Biochemist: The target is a putative bacterial 3-methyladenine DNA glycosylase, with this sequence: MPRSWFARSALIVARELLGKYLVRRYRGRTIAAMITEVEAYTGPEDLASHAARGRRTARTAVMFGPAGRWYVYFTYGMHWLVNIVAGREGHPAAVLIRGVEGVSGPARVARTFRIAGSFTDMPANRRSGLWIEDRGVRVSRIVRGPRVGVGYAGAVWAKKPYRFMVSSVESDSASAPFFFDAESKKNNTLSRRRAHSRS

The starting minibinder is: MRELTDEELDEVEDYVYKKDQEEQKEFMKENPPKEGYPYSEYGGPPDPNGPQMDYLKFAKKFRKLREELIEKMAK

In silico complex, binder last:
């Protein structure tokens, strides 16, 4: 995804990250999985944000930089958490990746992809070895809720529905013929995919 | 300088990952969570007023370490 795609509000970027693929080049191979759960941190007004009230520190400086750069930090739970900077330069907003297909939990995402703090301020592109791809998956239903572990932000901001999760996706295949049972669906899906590949 | 093999690059990445993690763990041991710190473990970013690691400085340090190791191994 180009930098301009991330240079939008954190709420828009968060929702559109669902169904995109997190991709990492590691150990001579590529690891990829569909993003299924994210949290948005919208800007200096967001009391759950590291940059709340416009606080610019050595830790938060990356959030004020260009969009589409990684912000990776270590927690007292002894885990890395992976964020991507969103919004305009100078406006500190970011999206936390909390889950991908097959991997639930933000710490497990970082560990599975071998993402550590050295990715901070690197662009989300192939040259950095960590990037985001659109693979044509369409998310048909999203569930929203409060962010996890933000009680310190106070009653208003702790309740904001800024956590987004995939509930369902549209098939990546075109309209399929009707099916009679699970075996018919499996066979018919395979036939349509094979026909599309031949085009 | 020769190009490193995929295996050699994996060794560099693994080494840098371990060193980065070790320094973060040491920082956290020296700066334990304040009483009542359950709100920061797995949610969004930790308490903005808590102890601060200079992530840009350490990210640059470990990127430089990666470059130095690649150069050394390519000789």
């Amino acid at each position: 995804m180009p930098r301009s795609w991330f240079a939008r509000s954190a709420l828009i970027v968060a929702r559109e990250l669902l169904g995109k693929y997190l991709v990492r080049r590691y150990r001579g191979r590529t690891i990829a999985a569909m993003i299924t759960e994210v949290e948005a941190y919208t800007g200096p007004e967001d009391l759950a944000s590291h940059a709340a009230r416009g606080r610019r520190t050595a830790r938060t400086a990356v959030m004020f930089g260009p969009a589409g750069r990684w912000y990776v930090y270590f927690t007292y739970g002894m885990h890395w958490l992976v964020n991507i900077v969103a919004g305009r330069e100078g406006h500190p907003a970011a999206v936390l990746i909390r889950g991908v297909e097959g991997v639930s939990g933000p710490a497990r995402v970082a560990r599975t992809f071998r993402i550590a703090g050295s990715f901070t301020d690197m662009p989300a592109n192939r040259r950095s070895g960590l990037w985001i791809e659109d693979r044509g998956v369409r998310v048909s239903r999203i569930v929203r809720g409060p962010r996890v572990g933000v009680g310190y932000a106070g009653a208003v901001w702790a309740k904001k529905p800024y956590r987004f999760m995939v509930s369902s996706v549209e098939s990546d295949s075109a309209s399929a013929p009707f099916f009679f049972d699970a075996e018919s669906k499996k066979n018919n899906t395979l036939s349509r995919r094979r026909a599309h590949s031949r085009s | 300088m020769r190009e490193l093999t995929d295996e050699e690059l994996d060794e560099v990445e693994d080494y840098v990952y371990k060193k980065d993690q070790e320094e973060q763990k040491e920082f956290m041991k020296e700066n334990p969570p304040k009483e009542g710190y359950p709100y920061s473990e797995y949610g969004g970013p930790p308490d903005p007023n808590g102890p601060q690691m200079d992530y840009l400085k350490f990210a640059k340090k470990f990127r430089k370490l990666r470059e130095e190791l690649i150069e050394k191994m390519a000789k």

Structural biologist: All the structures and binding effects we discuss are computed, not measured.

Biochemist: What does Y39F do to the binder?

Structural biologist: Binder Tyr39 lies in a loop and has no consistent contact with the target. The mutant scores below the starting design, which remains our baseline. It has no reliably predicted binding mode. The missing hydroxyl may help organize the loop, but the contacts don't explain the loss.

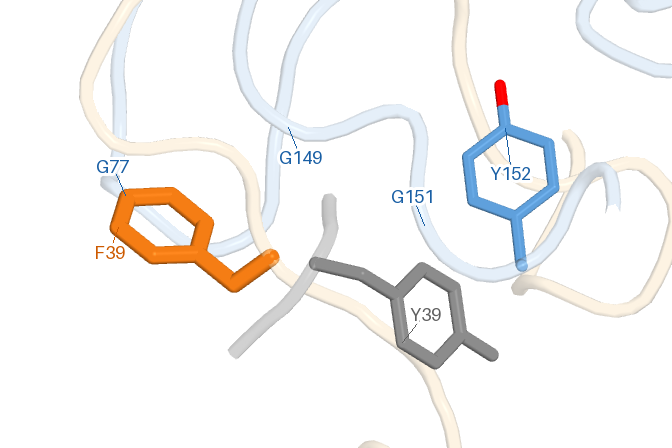
Y39F laid onto the earlier pose, with the old side chain gray, the new one orange, and target Gly77, Gly149, Gly151 and Tyr152 blue. Each close-up shows one of several predicted models, with close polar atoms joined by dashes; only those that persist from model to model count as bonds in the text.

Biochemist: What about L56N?

Structural biologist: Leu56, in the binder's second helix, rests against target Asp121. This replacement is predicted to diminish binding, and the binder's placement becomes uncertain. Asparagine is more polar and less suited to helices, so both packing and helix stability may suffer.

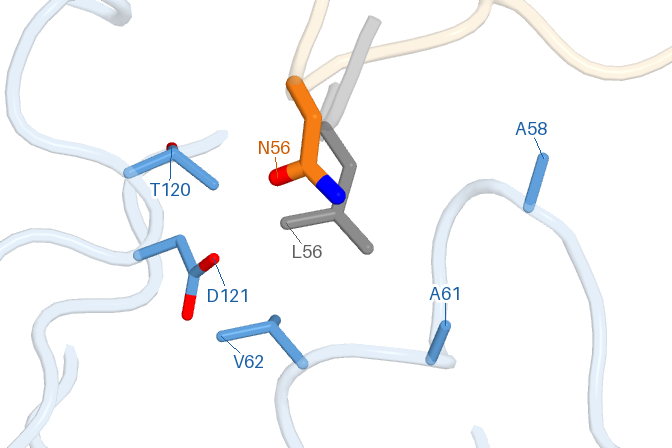
L56N beside target Ala58, Val62 and Asp121.

Biochemist: And D10T, in the first helix?

Structural biologist: Binder Asp10 touches target Arg27 and hydrogen-bonds to the Gly28 backbone. Predicted binding is unchanged, so the aspartate stays. Threonine lies against target Tyr26, Arg27 and Gly28, while binder Asp6 gains a salt bridge to target Arg126. New contacts may offset the lost hydrogen bond.

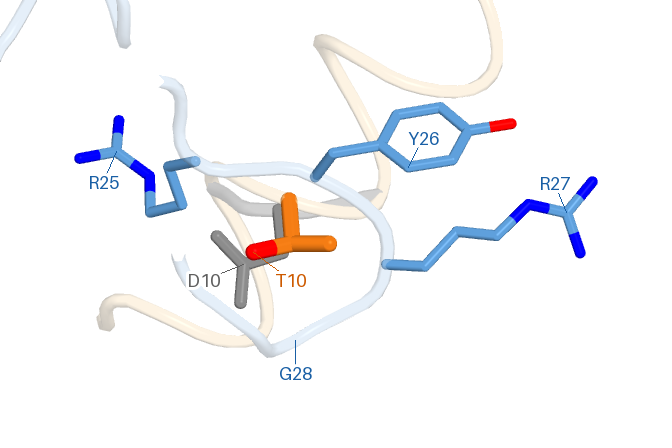
D10T near target Tyr26, Arg27 and Gly28, with the old binder laid onto the new pose.

Biochemist: How does G43M fare?

Structural biologist: Gly43, in the binder's loop, grazes target Leu81, Arg98, Val148 and Gly149. Methionine is computed to be unfavorable, with no convincing complex. The loop may need glycine's flexibility, or lack room for a long side chain.

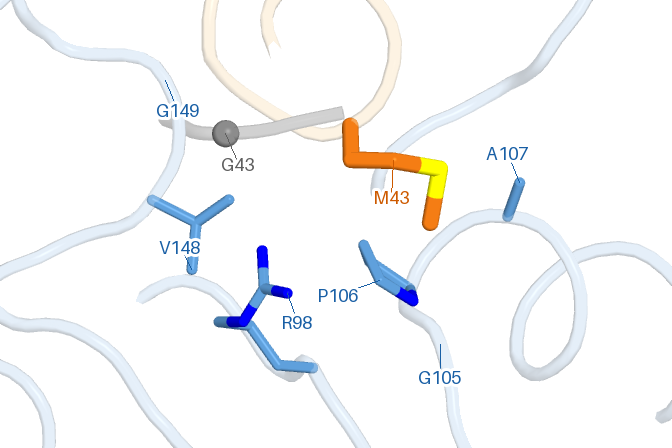
G43M among target Arg98, Pro106, Val148 and Gly149.

Biochemist: What happens with the double replacement G50V/Q52N?

Structural biologist: In the binder's loop, Gly50 has no regular partner, while Gln52 leans on target Arg59. The pair is predicted to boost binding and becomes the baseline. Binder Asn52 hydrogen-bonds to target Thr57 and the backbone of Ala58 and Arg59. Binder Val50 only brushes target Arg59 and Tyr76, and binder Tyr55 gains contact with target Tyr71. The shorter amide's hydrogen bonds are a plausible cause, but neither replacement appears alone, so the credit can't be divided.

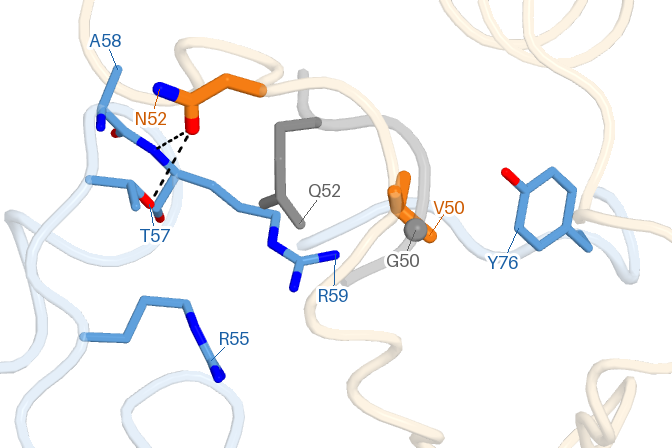
G50V/Q52N with target Thr57, Ala58, Arg59 and Tyr76.

Biochemist: What does M28Y do?

Structural biologist: Met28, in the binder's first helix, nestles against target Phe74, Thr75 and Tyr76. Predicted binding is sharply reduced, and the mutant can't be placed with confidence. A flexible methionine probably molds to this aromatic patch in a way that a rigid, bulkier ring cannot.

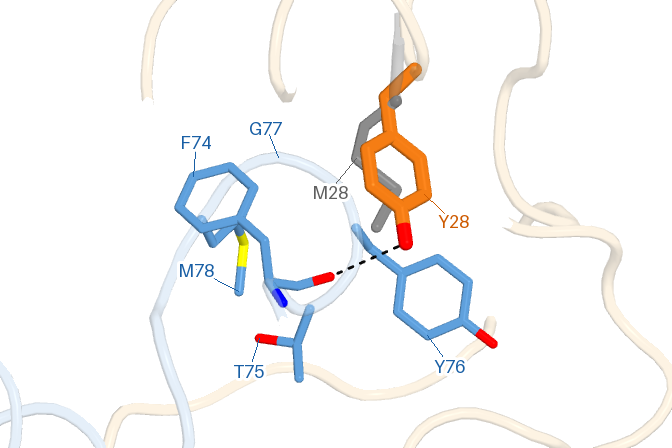
M28Y beside target Phe74, Thr75, Tyr76 and Met78.

Biochemist: And Y55R?

Structural biologist: From the second helix, binder Tyr55 contacts target Arg59, Tyr71 and Tyr73 and hydrogen-bonds to the Phe74 backbone. The replacement is predicted to be neutral and isn't kept. Arginine instead lies against target Trp80, Gly117 and Thr120, so its long side chain may recover there what it gives up.

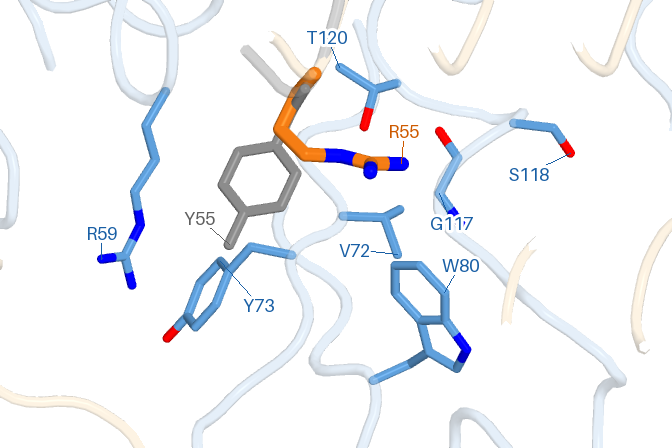
Y55R amid target Arg59, Tyr73, Trp80, Gly117 and Thr120.

Biochemist: How about Y42D?

Structural biologist: Tyr42, in the binder's loop, sits against target Val148. This mutant scores below the baseline and has no dependable pose. A short, charged aspartate is probably a poor substitute for a ring covering a nonpolar side chain.

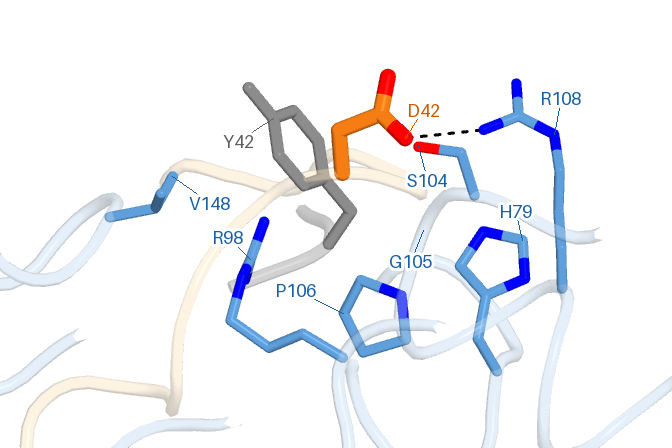
Y42D near target Arg98, Pro106 and Val148.

Biochemist: What comes of N31L?

Structural biologist: Binder Asn31, also in the loop, hydrogen-bonds through its backbone to target Tyr76. Leucine is predicted to be strongly deleterious, leaving the complex poorly defined. Leucine could make the same backbone bond, so that contact alone doesn't explain it. Asparagine may support a turn that positions the loop.

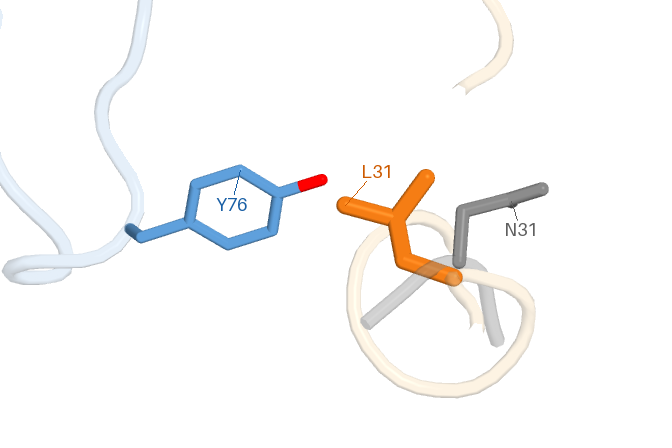
N31L laid onto the earlier pose, next to target Tyr76.

Biochemist: What about D20E?

Structural biologist: Asp20, in the binder's first helix, touches target Trp80 and hydrogen-bonds to the Gly117 backbone. Predicted binding is improved, and Glu20 joins the baseline. It contacts target Ala116 and Ser118, hydrogen-bonding to the backbone of Gly117 and Ser118 and to the serine's side chain. The extra methylene probably lets the carboxylate reach these donors. The binder also shifts: its Gln24 gains target Met78 and its Phe27 gains target Phe74, while its Asn31 loses the bond to target Tyr76.

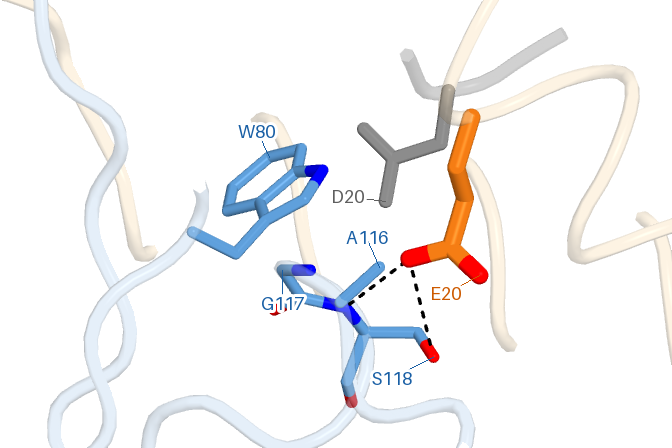
D20E with target Trp80, Ala116, Gly117 and Ser118.

Biochemist: And D6R/P33M together?

Structural biologist: Binder Asp6, in the first helix, skims target Gly28, and binder Pro33, in the loop, rests on target Tyr76. The mutant scores far below the baseline. Methionine still meets that tyrosine, while the arginine contacts target Gly28 and approaches Arg29, where like charges may repel. The pose moves, and binder Val50 and Pro51 lose contacts. This mutant alone can't show which replacement is responsible.

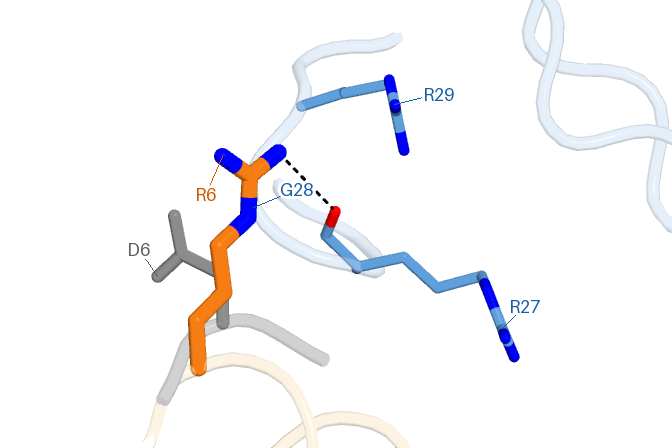
D6R near target Arg27, Gly28 and Arg29.

Biochemist: What does P33M do by itself?

Structural biologist: Again we start with binder Pro33 against target Tyr76. The replacement is computed to be unfavorable, though less so than the pair, suggesting that D6R adds harm there. Methionine keeps the tyrosine contact, but the binder repositions. Despite gains elsewhere, its Pro51 leaves target Phe74, Thr75 and Tyr76. In this baseline, proline's rigidity may help hold the loop in place.

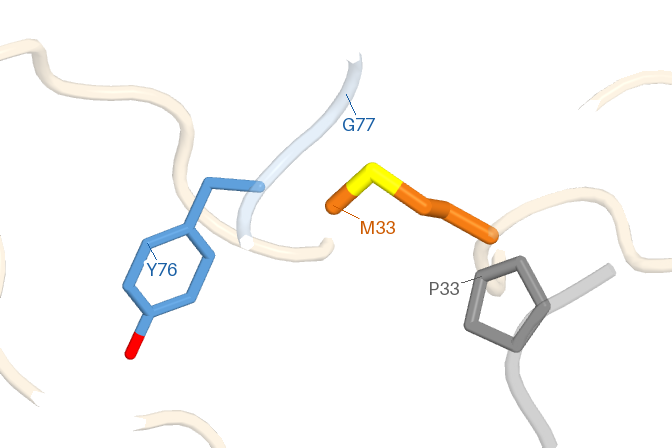
P33M beside target Tyr76 and Gly77.

Biochemist: How does D47N compare?

Structural biologist: Asp47, in the binder's loop, hydrogen-bonds to target His50 and touches both it and Tyr152. The mutant scores about level with the baseline and isn't adopted. Asparagine retains only the tyrosine contact, while binder Pro45 and Asn49 pick up target Tyr41 and Tyr76, respectively. The histidine bond seems either dispensable or compensated.

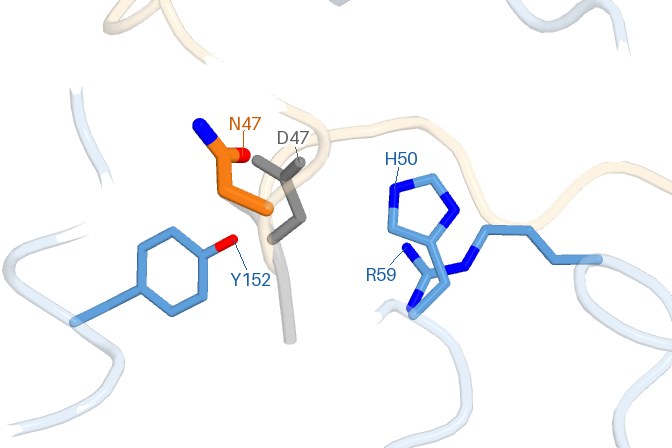
D47N with target His50, Arg59 and Tyr152.

Biochemist: And Y39P?

Structural biologist: In this baseline, binder Tyr39 makes glancing contact with target Arg53. Proline is predicted to diminish binding. It settles against target Tyr76 and Gly77 in an altered pose, and binder Pro48, Val50 and Pro51 lose contacts. Since phenylalanine also scores below tyrosine, the intact side chain may matter for loop shape.

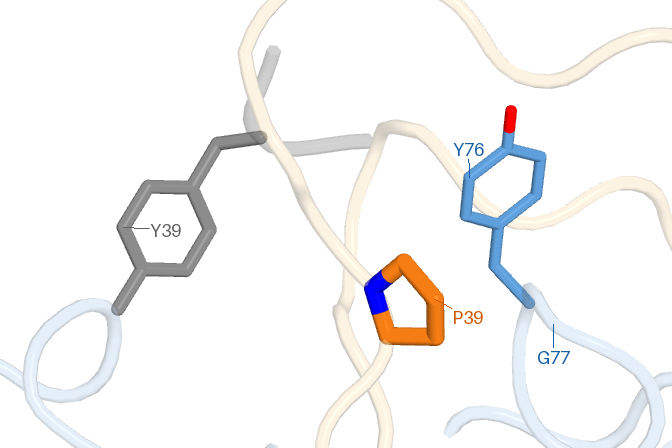
Y39P near target Tyr76 and Gly77, with the old binder laid onto the new pose.

Biochemist: What happens with P51Y?

Structural biologist: Pro51, in the binder's loop, lies against target Phe74, Thr75 and Tyr76. Predicted binding is reduced. Tyrosine touches the same residues, and binder Glu41 gains a salt bridge to target Arg111, but binder Val50 loses its backbone hydrogen bond to target Arg59. Proline's constraint on the backbone may be worth more than a larger ring.

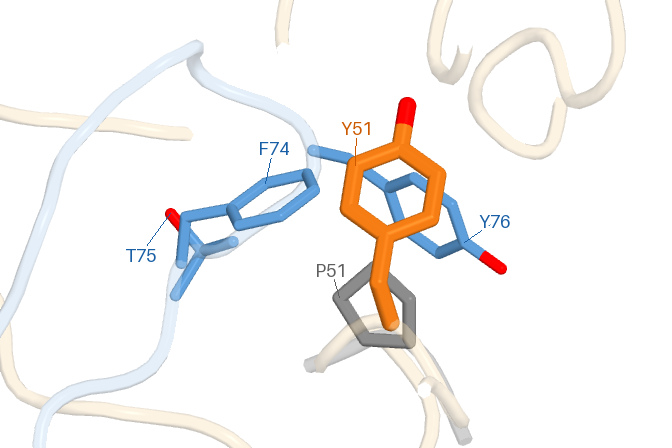
P51Y against target Phe74, Thr75 and Tyr76.

Biochemist: How about Q21F?

Structural biologist: Gln21, in the binder's first helix, hydrogen-bonds to target Trp80. The replacement is predicted to be beneficial and is carried forward. Phenylalanine packs against target Phe74 and Met78, and covering that hydrophobic surface probably outweighs the lost bond. The pose adjusts too. Binder Met28 regains target Thr75, binder Asn31 regains target Tyr76, and binder Tyr42 meets target Val148, while binder Gln24 and Phe27 give up the contacts gained with D20E.

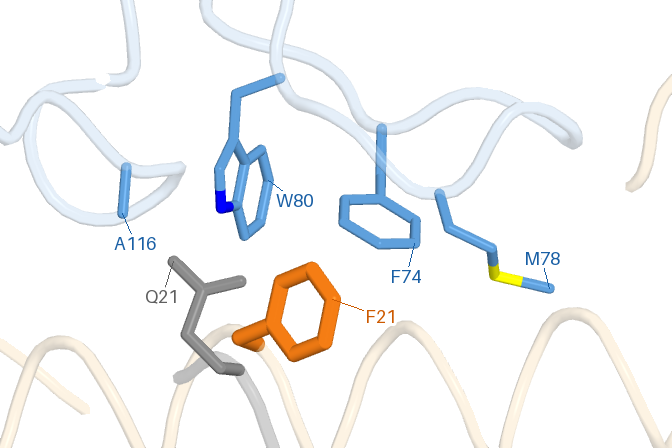
Q21F among target Phe74, Met78, Trp80 and Ala116.

Biochemist: What does P33M do on this baseline?

Structural biologist: Binder Pro33 still contacts target Tyr76. Here the replacement is predicted to be neutral, so proline stays. Methionine touches the same tyrosine. Its earlier cost apparently depends on context, perhaps because Phe21 now helps steady the binder.

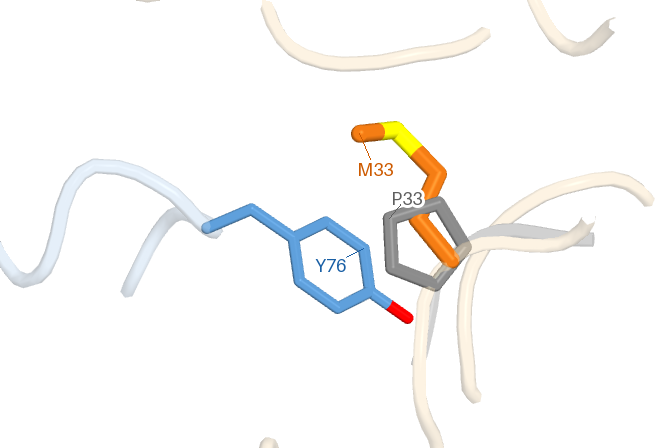
P33M next to target Tyr76.

Biochemist: Which design comes out best overall?

Structural biologist: The one carrying D20E/Q21F/G50V/Q52N. It scores far above the start, and its interface is confidently predicted. Its sequence is: MRELTDEELDEVEDYVYKKEFEEQKEFMKENPPKEGYPYSEYGGPPDPNVPNMDYLKFAKKFRKLREELIEKMAK

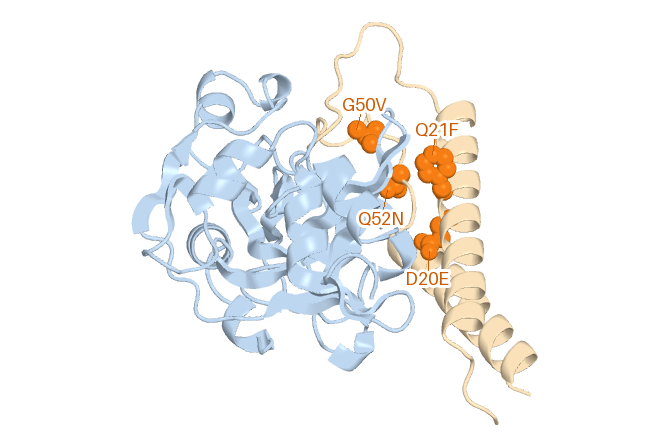
The final complex, with the target pale blue, the binder pale orange, and side chains that differ from the start as orange spheres.

Biochemist: So what does this target want from a binder?

Structural biologist: The predictions favor hydrophobic side chains against the target's stretch from Phe74 to Met78: an aromatic ring at binder position 21, flexible methionine at 28 and compact proline at 51. Nearby, they favor polar groups of suitable length. Binder Glu20 reaches target Gly117 and Ser118, and binder Asn52, introduced with Val50, bonds to target Thr57 through Arg59.

In the final model, binder Glu13 and Asp14 also form salt bridges with target arginines, and binder Arg63 and Arg66 hydrogen-bond around target Ser118, although no mutant tests these. Binder positions 10, 47 and 55 tolerate the replacements tried, while position 33 accepts methionine only with Phe21 present.

Elsewhere in the binder, the predictions favor keeping Tyr42 and Leu56 for packing, and Asn31, Tyr39 and Gly43, probably for loop shape. They argue against tyrosine at 28 or 51, short polar side chains at 42 or 56 and, more tentatively, a positive charge near target Arg29.